A binder for this bacterial cupin domain-containing protein has to cover a spread of hydrophobic side chains on β-strands while satisfying the backbone groups and polar residues around them. The structures and binding effects below all come from computation, not experiment.

Target sequence: MADACAFKWFNQTLCQVNGSVVRLGVFEGEYHWHKHDEDDEFFYVMEGTLYIDLEDRVVELLPGQGFVVPRTVVHRTRAPQRTSVLMVENAGIIPTGN

Starting minibinder, 92 residues: SNMRVFNLKEVGKAFPDDKILRDHAQAFIAWAKILFAQSPDTPEVRRLREEVRKAAEALKKNPNDRKVQENAFAVSLRVVRPLVLEQMRANQ

Here is the predicted structure of the unmutated complex.
Amino acid sequence: MADACAFKWFNQTLCQVNGSVVRLGVFEGEYHWHKHDEDDEFFYVMEGTLYIDLEDRVVELLPGQGFVVPRTVVHRTRAPQRTSVLMVENAGIIPTGN
Amino acid sequence: SNMRVFNLKEVGKAFPDDKILRDHAQAFIAWAKILFAQSPDTPEVRRLREEVRKAAEALKKNPNDRKVQENAFAVSLRVVRPLVLEQMRANQ
């Protein structure tokens, strides 16, 4: 569902930050807990609601709100309803985590 | 760094390093230009294009001014959202 609508064209914007890419993600459901040892991850909600679960709290992002998960911080993203999210991350990031 | 929720007026807080903030502002400006080329030629798109042009020019003139960097990122991020949402709808 998410990969069919948005994934293709946000890959066309990769080349504007030294080593960083902008991605559009469309999420519904829960991702697994993970961390990125060398990569900060910028999230900005375009439409819907994103929850970022941290070990000690839950961050709620409404449209027009963002949050940066610093490298080494364990987290998971959760979207009870279809949610489109703008992400900025290193081009070499391993999406499933390190 | 801050590990707190931000909105457009607070986007600078997400990036305490000036070089990172500037790089992101430049990336979003470039992305906005790509989206403009893919958007209909409407009065609203022309207005958004002009906003990005002014912010890009200011950043080029004062690339190390943190307030200029913050504005360029905030403007470009605000502008790309409706363009992206429109393209997502057109793909449905």

The binder meets the target through its N-terminal loop and helices 1 and 3. Each mutant is built on the incumbent, the best design so far, and compared with it.

For D23->S with V84->I, the predicted verdict is inconsequential. In helix 1, S23 trades a glancing contact with target V17 and N18 for hydrogen bonds to target S20. In helix 3, I84 keeps target M46 but loses L24. The effects may cancel, and the start remains the incumbent.

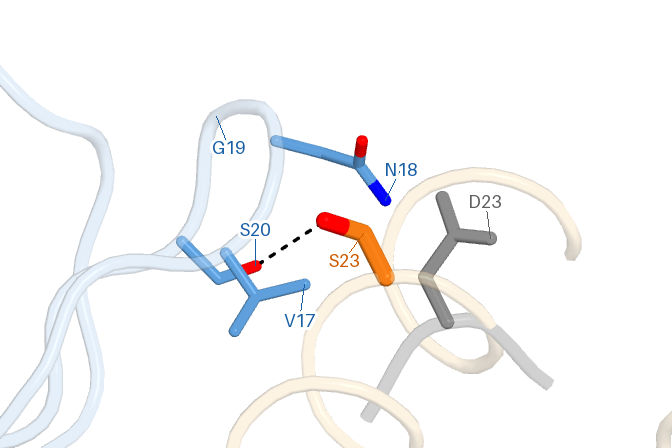
D23->S beside target V17, N18, G19 and S20, with the old side chain gray, the new one orange and target residues blue. These views use one predicted model apiece and draw its polar contacts as dashes; the description keeps to bonds found in a majority of the models.

M3->E with L77->Y on this target: probable severe impairment. Loop residue M3 lies against target F67, P70 and V73, and L77 in helix 3 against target Y44. The mutant has no reliable modelled placement. A charge in a greasy patch or a bulky ring could each be responsible.

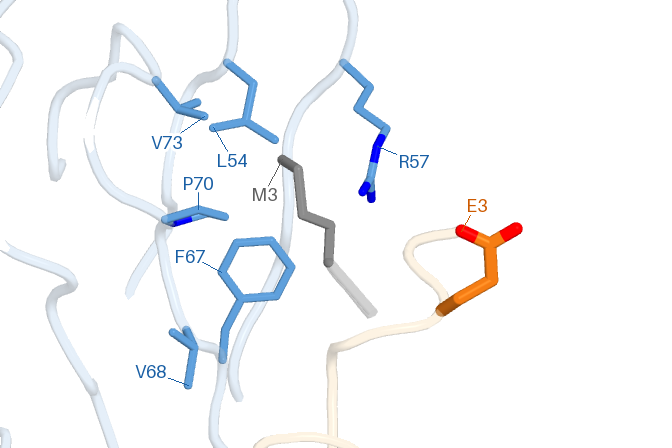
M3->E laid onto the earlier pose, near target R57, F67, P70 and V73.

D23->L with L35->F, both in helix 1, is expected to lower affinity. Leucine only grazes target V17 and N18, as aspartate does, and position 35 has no lasting target contact either way. The contacts don't explain the loss.

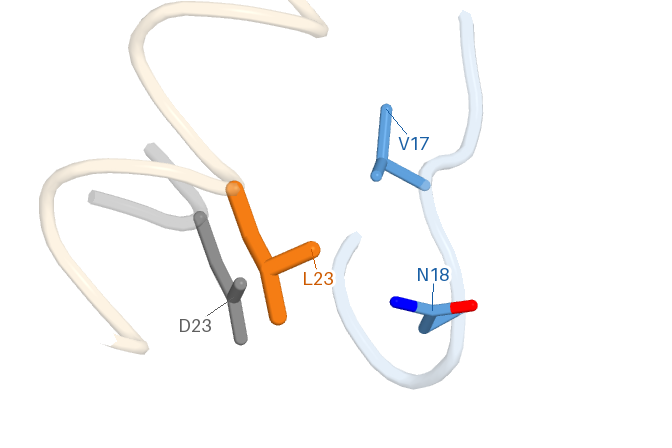
D23->L beside target V17 and N18.

Relative to the incumbent, F15->L with L77->S makes a much poorer predicted binder. Loop residue F15 and helical L77 cover target F42 and Y44, respectively. Shrinking both plausibly uncovers those rings, though the mutant's pose is too uncertain to tell.

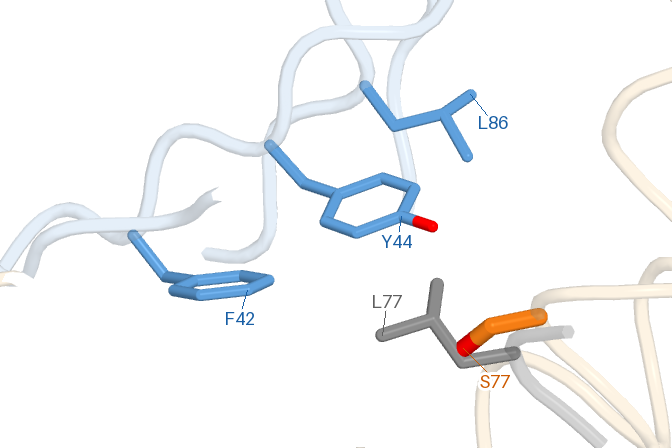
L77->S with target F42, Y44 and L86.

A14->L with Q92->V is worth a look, because it is predicted to impair binding. Loop residue L14 gains packing against target F42 and V68, while the binder's last residue loses a faint contact with target R82. Binder F28 also leaves target L86, so local gains may carry costs elsewhere.

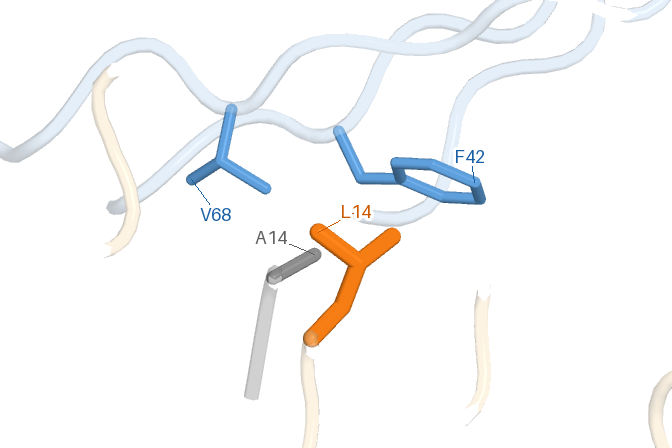
A14->L beside target F42 and V68.

With N7->M, the modelled complex seems more loosely bound. This loop position goes from brushing target G64 to resting against target Q65. Contacts alone don't account for the decline, but an amide may suit these polar neighbours better than a thioether.

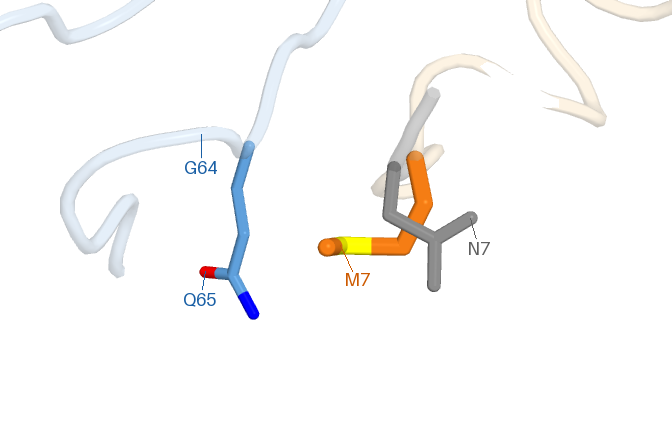
N7->M beside target G64 and Q65.

For R4->S with F15->E, the computed verdict is strongly detrimental, and no dependable pose emerges. In the incumbent, loop residue R4 only skims target G66 and F67, whereas F15 sits on target F42. A carboxylate against that ring is a likely culprit, although neither mutation is isolated.

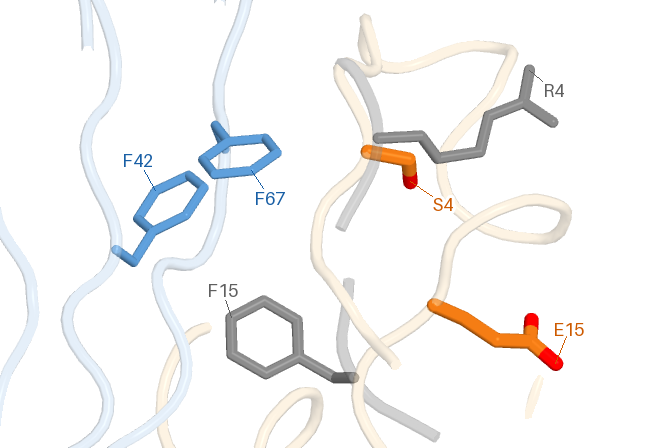
R4->S and F15->E with target F42 and F67.

F73->W on this target: probable major impairment. Either ring reaches target F42 from helix 3, and binder F15 even picks up target V68. The contacts give no clear reason, though the larger indole may fit the space poorly.

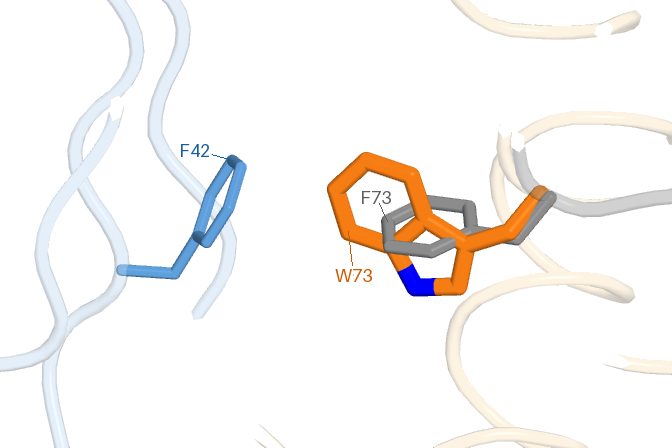
F73->W beside target F42.

F28->L in helix 1 is expected to raise affinity greatly. Leucine keeps target V22 and V88 and releases L86. Elsewhere, binder N7 gains a hydrogen bond to target Q65, binder H24 a backbone hydrogen bond to target S20, and binder F15 contact with target V68, while binder F6 loses its packing. A smaller side chain may let the whole binder settle differently. This mutant becomes the incumbent.

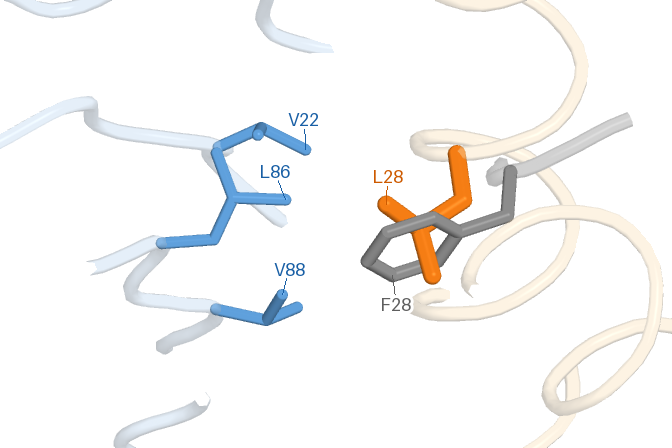
F28->L with target V22, L86 and V88.

Relative to that incumbent, H24->M with L28->M makes a poorer predicted binder. In helix 1, H24 hydrogen-bonds to target S20 and lies against target V88 and E89; methionine, lacking the ring nitrogens, retains only V88. M28 gives up target V22 and V88 and merely brushes L86. Either loss could matter.

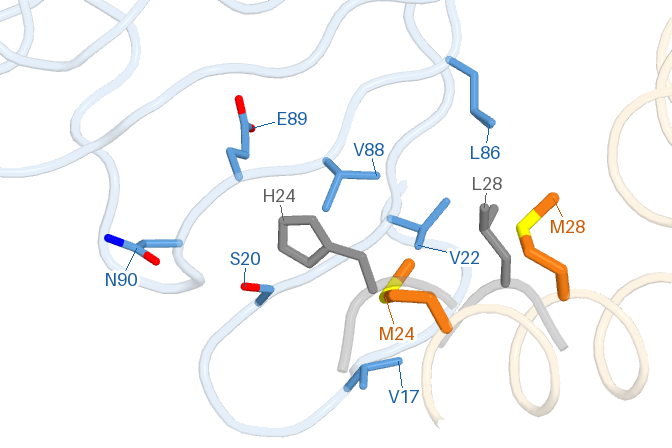
H24->M and L28->M with target S20, V22, L86, V88 and E89.

R4->W with F15->T deserves a look, because it is predicted to impair binding badly. W4 stays at the fringe of target G66 and F67, while the short, polar T15 loses target F42 and hardly reaches V68. Hydrogen bonds from binder N7 and L8 to target Q65 and G64 also disappear, suggesting a loosened loop.

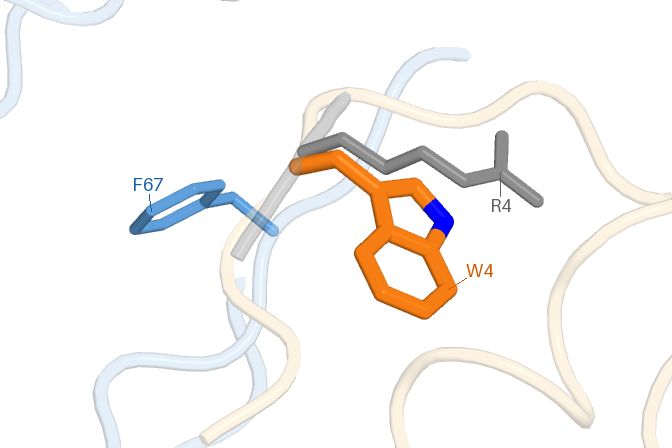
R4->W beside target F67.

With R4->I and I34->V, the modelled complex seems about as tightly bound. Position 4 still skims target G66 and F67, and position 34 in helix 1 loses only a marginal contact with target C15. Arginine is apparently not essential, but neither mutation is kept.

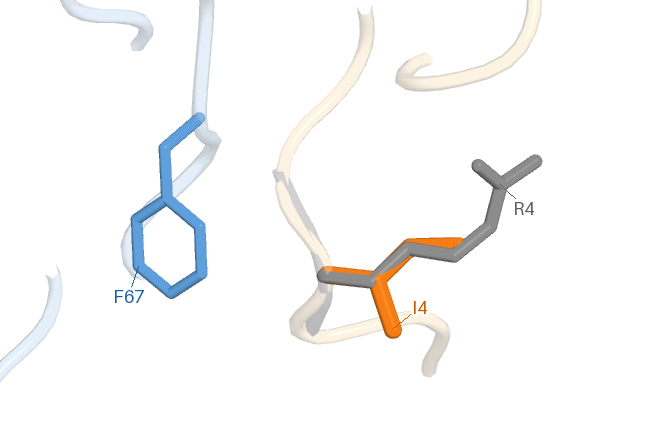
R4->I beside target F67.

For L77->Y with V84->L, the predicted verdict is heavily detrimental. In the incumbent, L77 covers target F42 and Y44, and V84 meets target M46; the mutant cannot be placed reliably. Both mutants carrying Y77 fare badly, which suggests crowding by the ring, though each includes another mutation.

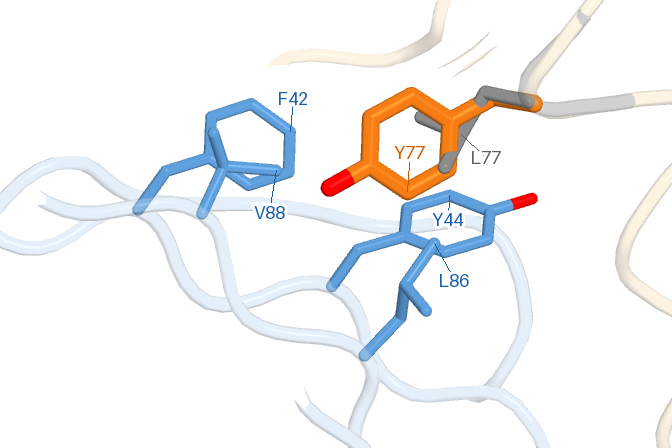
L77->Y among target F42, Y44, L86 and V88.

R4->Y on this target: probable impairment. Tyrosine engages target G66 and F67 no more than arginine does, and binder N7 and L8 again lose their hydrogen bonds to target Q65 and G64. An aromatic residue here may disturb the neighbouring loop.

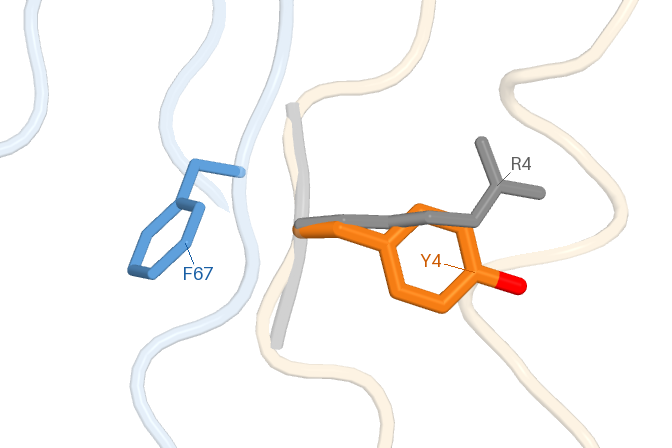
R4->Y beside target F67.

W31->R with R81->F is expected to lower affinity sharply. In helix 1, W31 covers target L14, C15, V22 and L86, a hydrophobic patch that arginine largely abandons. In helix 3, F81 trades a hydrogen bond to the target M46 backbone for broad packing that takes in target L24 and S84 through L86. The binder shifts and its N7 and L8 hydrogen bonds break, so the added packing may come at the loop's expense.

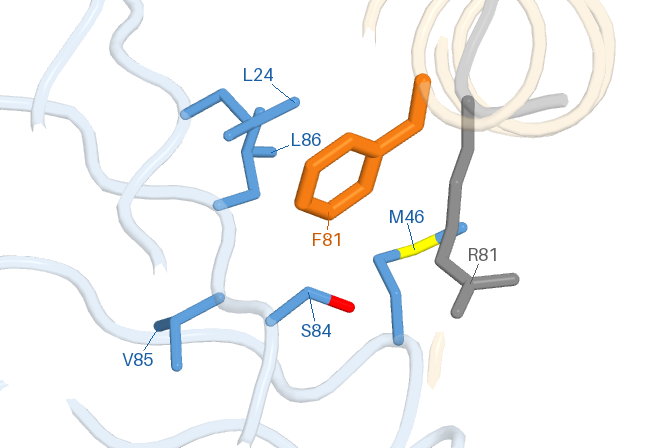
R81->F, with the old binder laid onto the new pose, near target L24, M46, S84, V85 and L86.

Relative to the incumbent, I34->T with R81->A makes a better predicted binder. T34 has no persistent target contact, and A81 still touches target M46 without the hydrogen bond. Binder A14, A30 and F73 gain packing on target F42, V17 and V88, respectively, although helix 1 loses some hydrogen bonding. Removing the long arginine may allow a closer fit, but the credit cannot be divided. Both mutations carry forward.

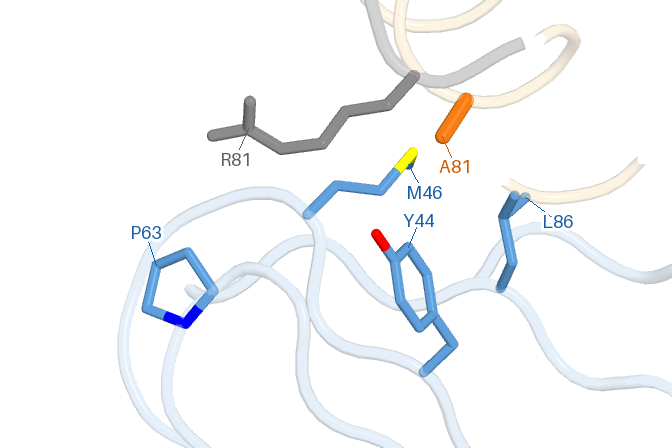
R81->A with target Y44, M46, P63 and L86.

M3->I with L8->M merits a look, because it is predicted to weaken binding. I3 keeps target F67 but loses P70 and the backbone hydrogen bond to target R57. M8 holds its backbone pairing with target G64 but leaves Y44. Shape seems to matter in this loop beyond hydrophobicity alone.

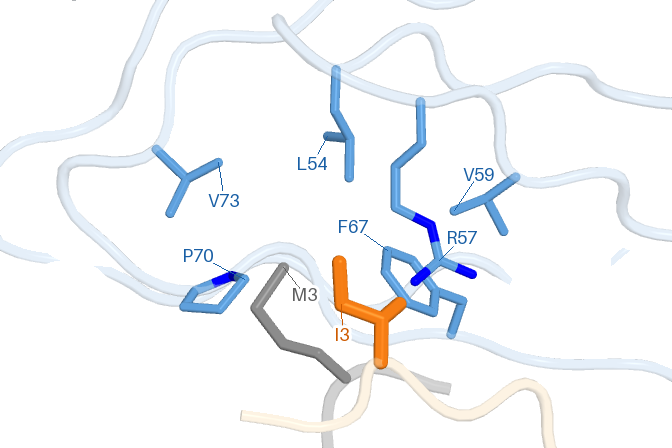
M3->I among target R57, F67, P70 and V73.

With R4->W alone, the modelled complex seems far more loosely bound. The ring hardly meets target G66 and F67, binder N7 loses its hydrogen bond to target Q65, and binder A14 leaves target F42. Since tryptophan is harmful by itself here, F15->T cannot be assumed to explain the earlier paired loss.

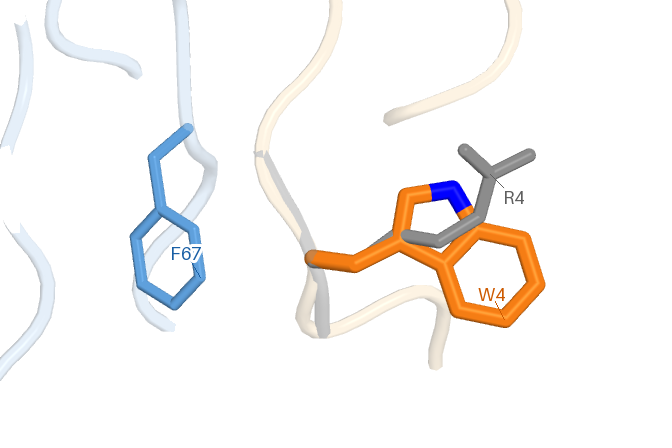
R4->W next to target F67.

For F6->Y with W31->A, the computed verdict is beneficial. Loop residue Y6 preserves the backbone pairing with target G66, while A31 keeps target V22 and releases L14 and C15. Binder A27, L28 and L77 gain packing on target S20, V88 and L86, respectively, as a few other contacts lapse. Removing the indole may let helix 1 reseat, though the tyrosine could also contribute. Both mutations are kept.

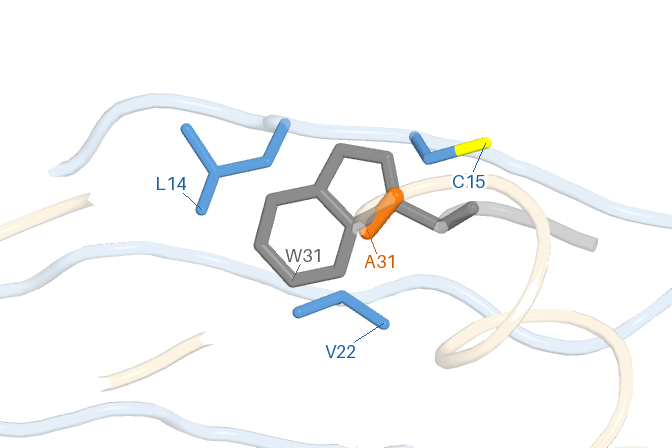
W31->A with target L14, C15 and V22.

The best design overall carries F6->Y, F28->L, W31->A, I34->T and R81->A. It ranks far above the start, with a confidently predicted interface.

Its sequence: SNMRVYNLKEVGKAFPDDKILRDHAQALIAAAKTLFAQSPDTPEVRRLREEVRKAAEALKKNPNDRKVQENAFAVSLRVVAPLVLEQMRANQ

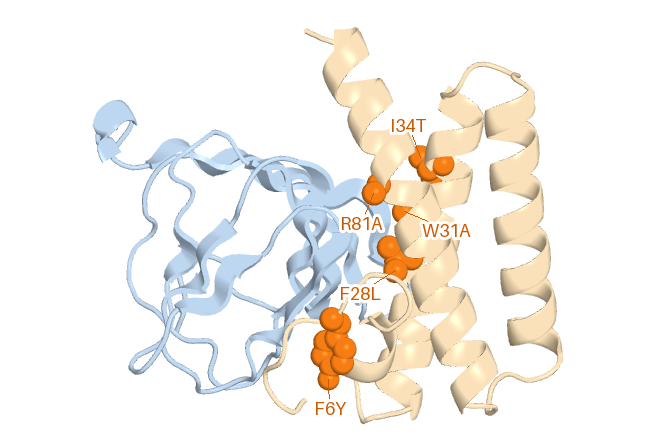
The whole final complex, with the target pale blue, the binder pale orange and side chains that differ from the start as orange spheres.

The predictions favor a binder loop whose backbone pairs with target G66 and G64 through positions 6 and 8. Around those bonds, it needs well-fitted hydrophobic side chains: M3 on target F67, P70 and V73, V5 on target L61, L8 on target Y44, and V11 and F15 on target F42.

In helix 1, they favor H24 for hydrogen bonding to target S20, leucine at 28 against target V22 and V88, and alanines at 27 and 31. In helix 3, they favor F73 and L77 over the target's F42 and Y44 patch, aliphatic residues at 81, 84 and 85 around target M46, and R89 in a salt bridge with target E47.

They argue against aromatics at binder position 4, methionine at 7 and tryptophan at 73. Less certainly, since the evidence comes from paired mutations, they also disfavor acidic residues at 3 or 15 and tyrosine or serine at 77. Extra bulk is no dependable route to higher predicted affinity on this surface, where a smaller side chain can be the better fit.